# Binder variants against an Acinetobacter DUF2000 domain-containing protein

The target, a DUF2000 domain-containing protein from Acinetobacter: MDINNLKAVIIVDEELPSGVITNTAAILGMSLGKKYPEIVGRNLINKDQEMHEGITIIGLPILSADKDKLKNIRENAKEYKNQIFEVNVLNLTRVTRSYEEYAEKLEQISNQDLEYQGILLCGEKKAINKLTGNLSLFK

The starting minibinder, 92 residues long: STPAEIAEDKAWDKLDEIENNWQLLPSKFQEKFLAIAGPGYEKTMKLLQQDEELPEKVIRKALAAAKEQLKVFKKVQKEAQEEAEAEQGEGQ

This is the structural model for those sequences.
Amino acid sequence: MDINNLKAVIIVDEELPSGVITNTAAILGMSLGKKYPEIVGRNLINKDQEMHEGITIIGLPILSADKDKLKNIRENAKEYKNQIFEVNVLNLTRVTRSYEEYAEKLEQISNQDLEYQGILLCGEKKAINKLTGNLSLFK
Amino acid sequence: STPAEIAEDKAWDKLDEIENNWQLLPSKFQEKFLAIAGPGYEKTMKLLQQDEELPEKVIRKALAAAKEQLKVFKKVQKEAQEEAEAEQGEGQ
Repeated sequence: MDINNLKAVIIVDEELPSGVITNTAAILGMSLGKKYPEIVGRNLINKDQEMHEGITIIGLPILSADKDKLKNIRENAKEYKNQIFEVNVLNLTRVTRSYEEYAEKLEQISNQDLEYQGILLCGEKKAINKLTGNLSLFK
Repeated sequence: STPAEIAEDKAWDKLDEIENNWQLLPSKFQEKFLAIAGPGYEKTMKLLQQDEELPEKVIRKALAAAKEQLKVFKKVQKEAQEEAEAEQGEGQ
């Protein structure tokens, strides 16, 4: 995918505690970096030749929603099929202690019962804008 | 691309610049932007999310609004940058 036409957004449930929101955003960003490693820039050096690990080269705006809007956004994103990378963090993270426990609980949850803490969408700018254009900026 | 599509893309580019730089603004400057341009920004975003059935004149009004909102945002960014630079000068 052409990185110049790529847009990524993180959408969070603004009603959650700030620590949950920041942790959720960090988790989502890790999955994005795995999916599109090219968004992480080269390592950099300062005046004293000290190495700094590369960071994202694209913007990663954080937008606000509530849990009902998050669910609607996830359903709407399905219409884009393979055009958009979607990853989410469910409220299961707050009641599980490990990835395996999260996986086990997820197997018991139907689509209609999913509750999202946050969603990351990444794809062509026009598609992302259509999906997220009415969301408020996260303060 | 049609003239309407070009205008719509330009409007989104303006709004995207605000989004991409939002979290880089300190809280007080975020609040300043929202007080001046917040409702207009939200209306413009919501309007442009609609399907392509919008008349070109409506899209061009949205582009004009997006340009104004970005102008306000850049003024607020510059104020934030000037404050940060003054604080760095004090630390030297």

Much of the site lies on the target's C-terminal stretch, where a helix carrying Lys126, Asn129 and Lys130 gives way to a loop from Gly133 to Lys139. Nearby are target Lys7 and the nonpolar Pro61, Ile62 and Leu63. The binder meets this surface with two helices. All structures and binding changes here are computed predictions, and none is a laboratory measurement.

## Design 1: Trp22Phe

Trp22, in binder helix 1, rests against target Leu137 and hydrogen-bonds to the backbone of Phe138. When Trp22Phe is introduced, the predicted complex is tighter, and this design becomes the current lead.

Phe22 gives up the hydrogen bond but touches both Leu137 and Lys139, while binder Glu19 gains contact with target Leu63. The smaller ring may let the helix settle more snugly.

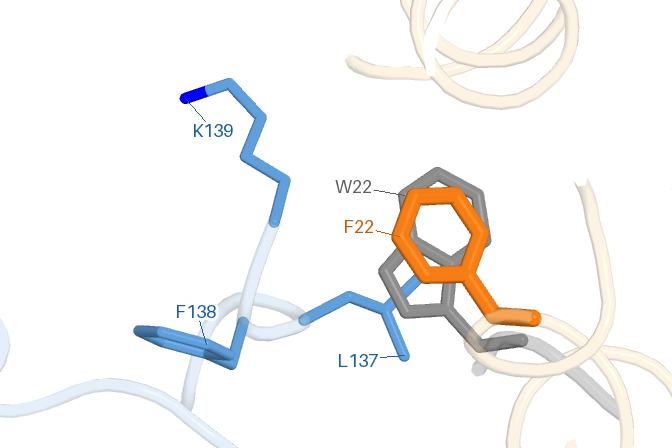
Trp22Phe, with the old side chain in gray, the new one in orange, and target Leu137, Phe138 and Lys139 in blue. Each close-up shows one of several predicted models, with close polar atoms joined by dashes; a bond that most other predictions lack is treated as absent in the text.

## Design 2: Glu31Asp and Met45Lys

In binder helix 2, Glu31 grazes target Lys139 and Met45 lies against target Gly133. Relative to the current lead, this design is predicted to bind better, and both replacements carry forward.

Asp31 forms a salt bridge with Lys139. Lys45 keeps the Gly133 contact and hydrogen-bonds to the backbone of target Leu135. Either new polar interaction could explain the gain.

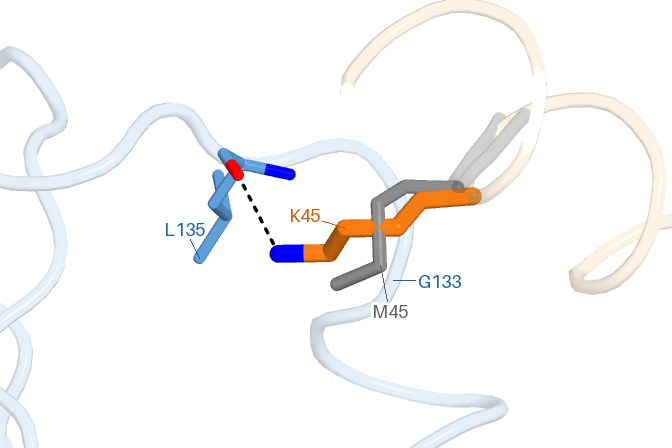
Met45Lys beside target Gly133 and Leu135.

## Design 3: Asp9Glu and Phe22Tyr

In helix 1, binder Asp9 forms a salt bridge with target Lys126, and Phe22 touches target Leu137 and Lys139. Introducing these replacements is expected to lower binding, so neither is kept.

Glu9 has no stable partner, and Tyr22 retains only Leu137. The cost could come from the lost salt bridge, the added hydroxyl, or both.

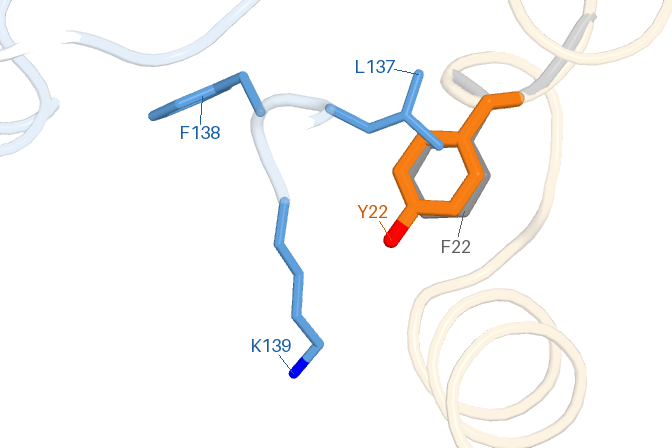
Phe22Tyr beside target Leu137, Phe138 and Lys139.

## Design 4: Glu19Arg

Binder Glu19, in helix 1, pairs with the charge of target Lys7 and lies across Pro61, Leu63 and Leu137. With arginine here, predicted affinity is sharply down, and the current lead stands.

Arg19 keeps the nonpolar contacts and hydrogen-bonds to the backbone of target Thr132, but puts a positive charge near Lys7. Repulsion and extra bulk probably outweigh the new bond.

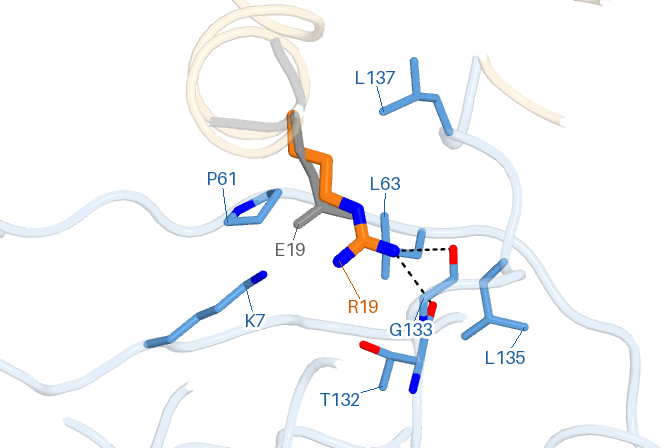
Glu19Arg among target residues including Lys7, Pro61, Leu63, Thr132 and Leu137.

## Design 5: Gln23Met and Asp31Tyr

Gln23, in binder helix 1, hydrogen-bonds to the target backbone at Ile62 and Phe138, while binder Asp31 pairs with target Lys139. For these replacements, modelled binding is far lower, and both are dropped.

Met23 only brushes target Leu60 and Pro61, and Tyr31 touches Lys139 without a salt bridge. Losing polar interactions at both positions is the likely cause, though their shares cannot be separated.

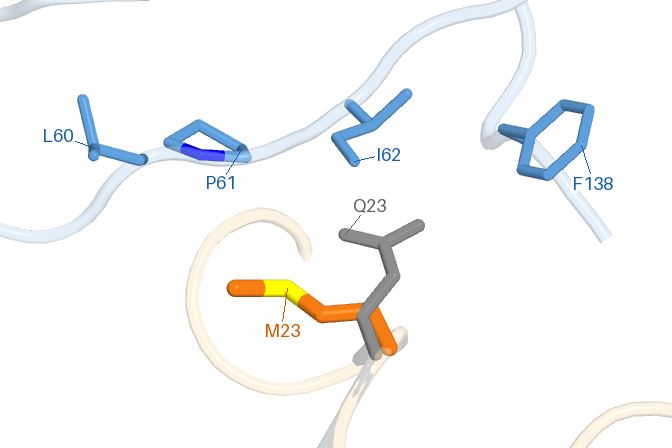
Gln23Met beside target Leu60, Pro61, Ile62 and Phe138.

## Design 6: Gln23Ser and Gln50Ile

Binder Gln23 links target Ile62 and Phe138, and Gln50, in the loop after helix 2, makes a backbone hydrogen bond to target Lys130. When both are replaced, the predicted complex is weaker, so the glutamines stay.

Ser23 makes no lasting contact, and Ile50 scarcely reaches Lys130. Serine is probably too short to span the gap that glutamine bridges, though the loop replacement may also contribute.

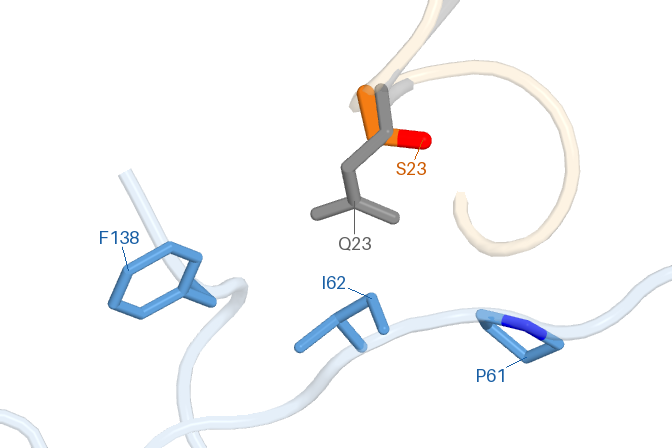
Gln23Ser beside target Pro61, Ile62 and Phe138.

## Design 7: Tyr41Phe and Gln49Ala

In binder helix 2, Tyr41 sits against target Leu137. Gln49 touches target Lys130, Gly133 and Asn134 and hydrogen-bonds to the Lys130 backbone. Relative to the current lead, this design is predicted to bind better, and it takes over.

Phe41 keeps Leu137, Ala49 touches only Gly133, and binder Glu19 loses target Leu63. These contacts do not explain the gain. Removing polar groups may reduce the cost of shedding water on binding.

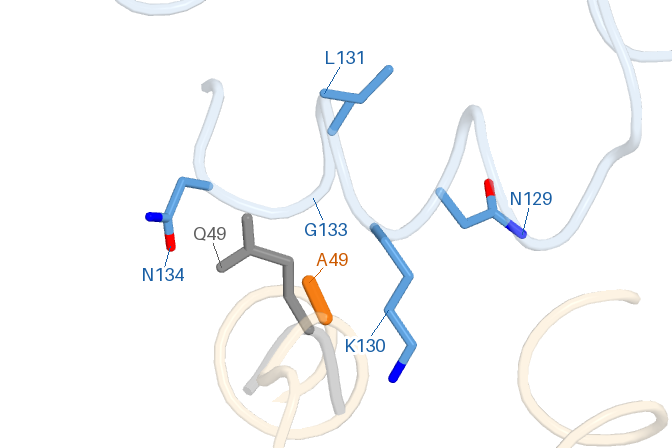
Gln49Ala beside target Asn129, Lys130, Leu131, Gly133 and Asn134.

## Design 8: Glu19Met

Binder Glu19 now touches target Pro61 and Leu137 and still pairs with Lys7. Introducing methionine is expected to leave binding about the same, and the current lead is unchanged.

Met19 loses the salt bridge but reaches target Leu63. Elsewhere, binder Leu34 meets target Lys139, and binder Glu42 loses its hydrogen bond to target Ser136. Added nonpolar contact may offset the polar losses.

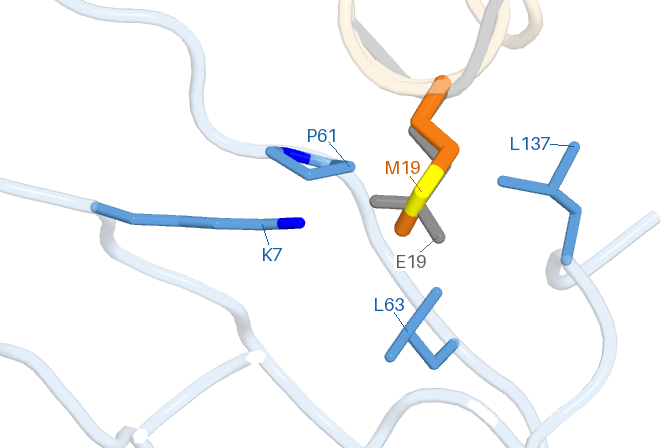
Glu19Met beside target Lys7, Pro61, Leu63 and Leu137.

## Design 9: Phe41Ile

The ring of binder Phe41 leans on target Leu137. For Phe41Ile, computed binding is lower, so phenylalanine stays.

Ile41 has no consistent contact with the target, although binder Leu34 gains one with Lys139. Isoleucine is also hydrophobic, but its shorter, branched side chain seems to lack the ring's reach.

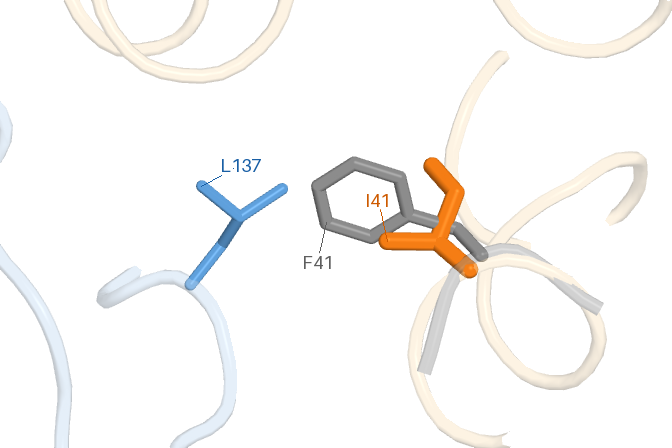
Phe41Ile beside target Leu137.

## Design 10: Glu19Gln and Lys45Arg

Binder Glu19 pairs with target Lys7, while Lys45 touches target Gly133 and bonds to the Leu135 backbone. With both replaced, predicted affinity is essentially flat, and the current lead stands.

Gln19 hydrogen-bonds to Lys7 and covers target Pro61, Leu63 and Leu137. Arg45 keeps Gly133 and bonds to the backbone of target Thr132 instead, bringing its charge near Lys7. The replacements may each be neutral, or they may cancel.

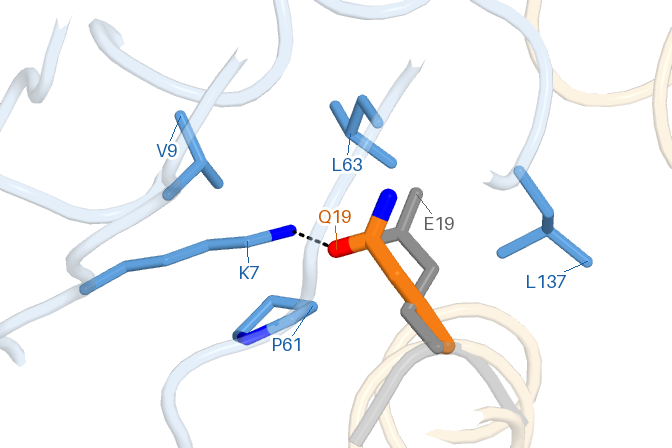
Glu19Gln beside target Lys7, Val9, Pro61, Leu63 and Leu137.

## Design 11: Glu19Gln and Glu42Leu

Binder Glu19 contacts target Lys7, Pro61 and Leu137, and Glu42, in helix 2, hydrogen-bonds to target Ser136. When these replacements are introduced, the modelled complex is tighter, and both join the current lead.

Gln19 loses the salt bridge and adds target Leu63, Leu42 skims the target loop from Gly133 to Ser136, and binder Lys46 gains target Asn134. Comparison with design 10 suggests a role for Leu42, but neither replacement is tested alone.

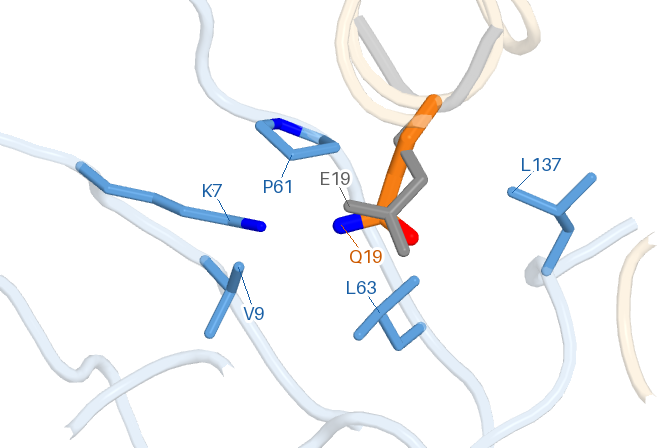
Glu19Gln with target Lys7, Val9, Pro61, Leu63 and Leu137.

## Design 12: Gln19Phe

Binder Gln19 lies over target Pro61, Leu63 and Leu137. Relative to the current lead, Gln19Phe is predicted to bind far worse, and it is dropped.

Phe19 touches the same residues, but binder Asp16 loses its close packing with target Lys7. Since flexible methionine is tolerated here, the likely problem is a rigid, bulky ring crowding the site.

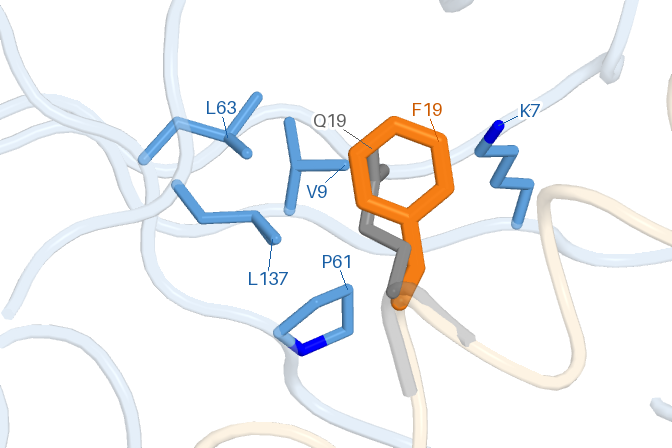
Gln19Phe beside target Lys7, Val9, Pro61, Leu63 and Leu137.

## Design 13: Asp9Glu

In the current lead, binder Asp9 only grazes target Lys126. Introducing glutamate is expected to leave binding intact, and the replacement is not carried forward.

Glu9 finds no stable partner, but there is little to lose. This points toward Phe22Tyr as the liability in design 3, although Asp9 has a salt bridge in that earlier background.

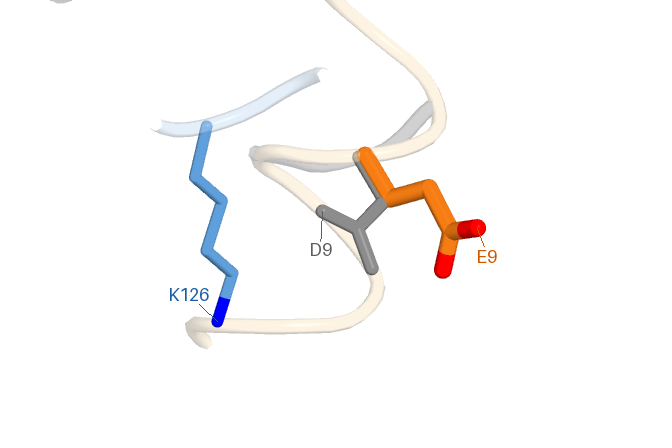
Asp9Glu beside target Lys126.

## Design 14: Gln30Trp

Gln30, in binder helix 2, rests against target Lys139. With tryptophan here, predicted affinity is down, so glutamine stays.

Trp30 still touches Lys139, and binder Phe22 regains contact with it. However, binder Ser27 loses its hydrogen bond to that lysine, and Asp31 no longer presses against it. The large ring probably disturbs this polar cluster.

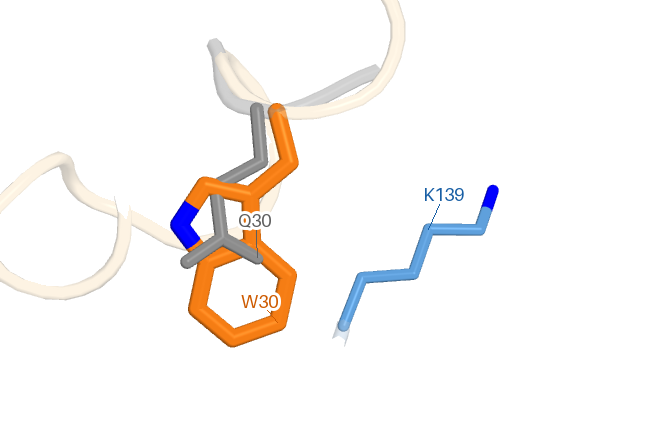
Gln30Trp beside target Lys139.

## Design 15: Asp16Thr and Gln19Asp

In helix 1, binder Asp16 forms a salt bridge with target Lys7, and Gln19 covers target Pro61, Leu63 and Leu137. For this pair, modelled binding is lower, and neither replacement is kept.

Thr16 hydrogen-bonds to Lys7. Asp19 takes over the salt bridge but loses both leucines, and binder Lys45 loses its bond to target Leu135. Moving the charge apparently does not repay those losses.

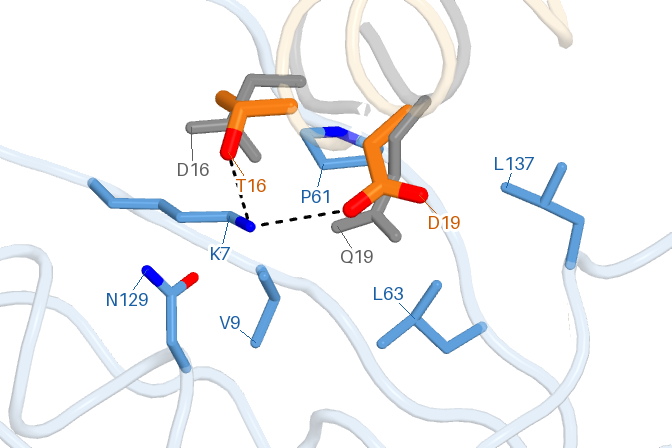
Gln19Asp and Asp16Thr beside target Lys7, Val9, Pro61, Leu63, Asn129 and Leu137.

## Design 16: Trp12Asn and Ser27Gly

Trp12, in binder helix 1, lies against target Asn129, and Ser27, in helix 2, hydrogen-bonds to target Lys139. When both are replaced, the predicted complex is weaker, and the current lead stands.

Asn12 and Gly27 hardly reach those partners, and Lys139 trades contact with binder Gln30 for Phe22. Lost ring surface, the missing hydrogen bond and glycine's tendency to loosen helices could all contribute.

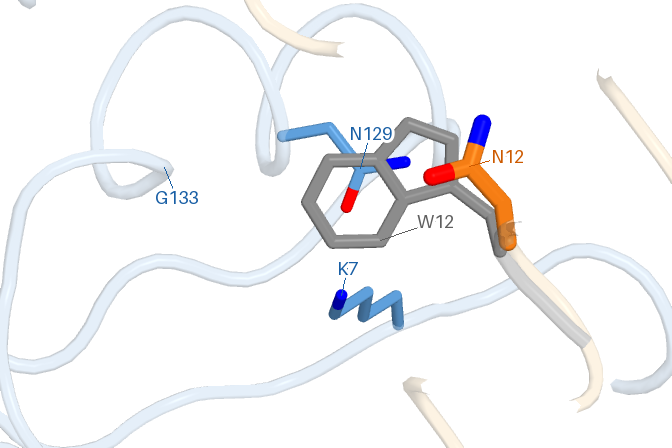
Trp12Asn beside target Lys7, Asn129 and Gly133.

## What the target wants from a binder

Design 11 ranks best overall and is predicted to bind far better than the start, with a confidently modelled interface. It carries Glu19Gln, Trp22Phe, Glu31Asp, Tyr41Phe, Glu42Leu, Met45Lys and Gln49Ala.

Its sequence: STPAEIAEDKAWDKLDEIQNNFQLLPSKFQDKFLAIAGPGFLKTKKLLAQDEELPEKVIRKALAAAKEQLKVFKKVQKEAQEEAEAEQGEGQ

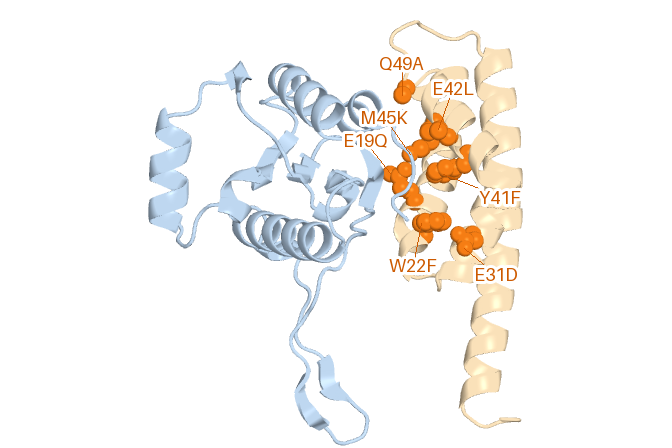
The final complex, with the target in pale blue, the binder in pale orange and side chains that differ from the start as orange spheres.

The predictions favor phenylalanines at binder positions 22 and 41 against target Leu137. At position 19 they favor a flexible, medium-length side chain such as glutamine over target Pro61, Leu63 and Leu137, with no need for a charge.

Around this core they favor well-placed polar groups on the binder: Gln23 and Lys45 for the target's backbone, Asp16 for its Lys7, and Ser27, Gln30 and Asp31 for its Lys139. Binder Trp12, Leu42 and Ala49 also belong to the preferred set. Apart from Gln30, the evidence for these residues comes from paired replacements.

The predictions disfavor arginine or phenylalanine at 19, isoleucine at 41 and tryptophan at 30. Less directly, they also argue against aspartate at 19, tyrosine at 22 and giving up the glutamine at 23.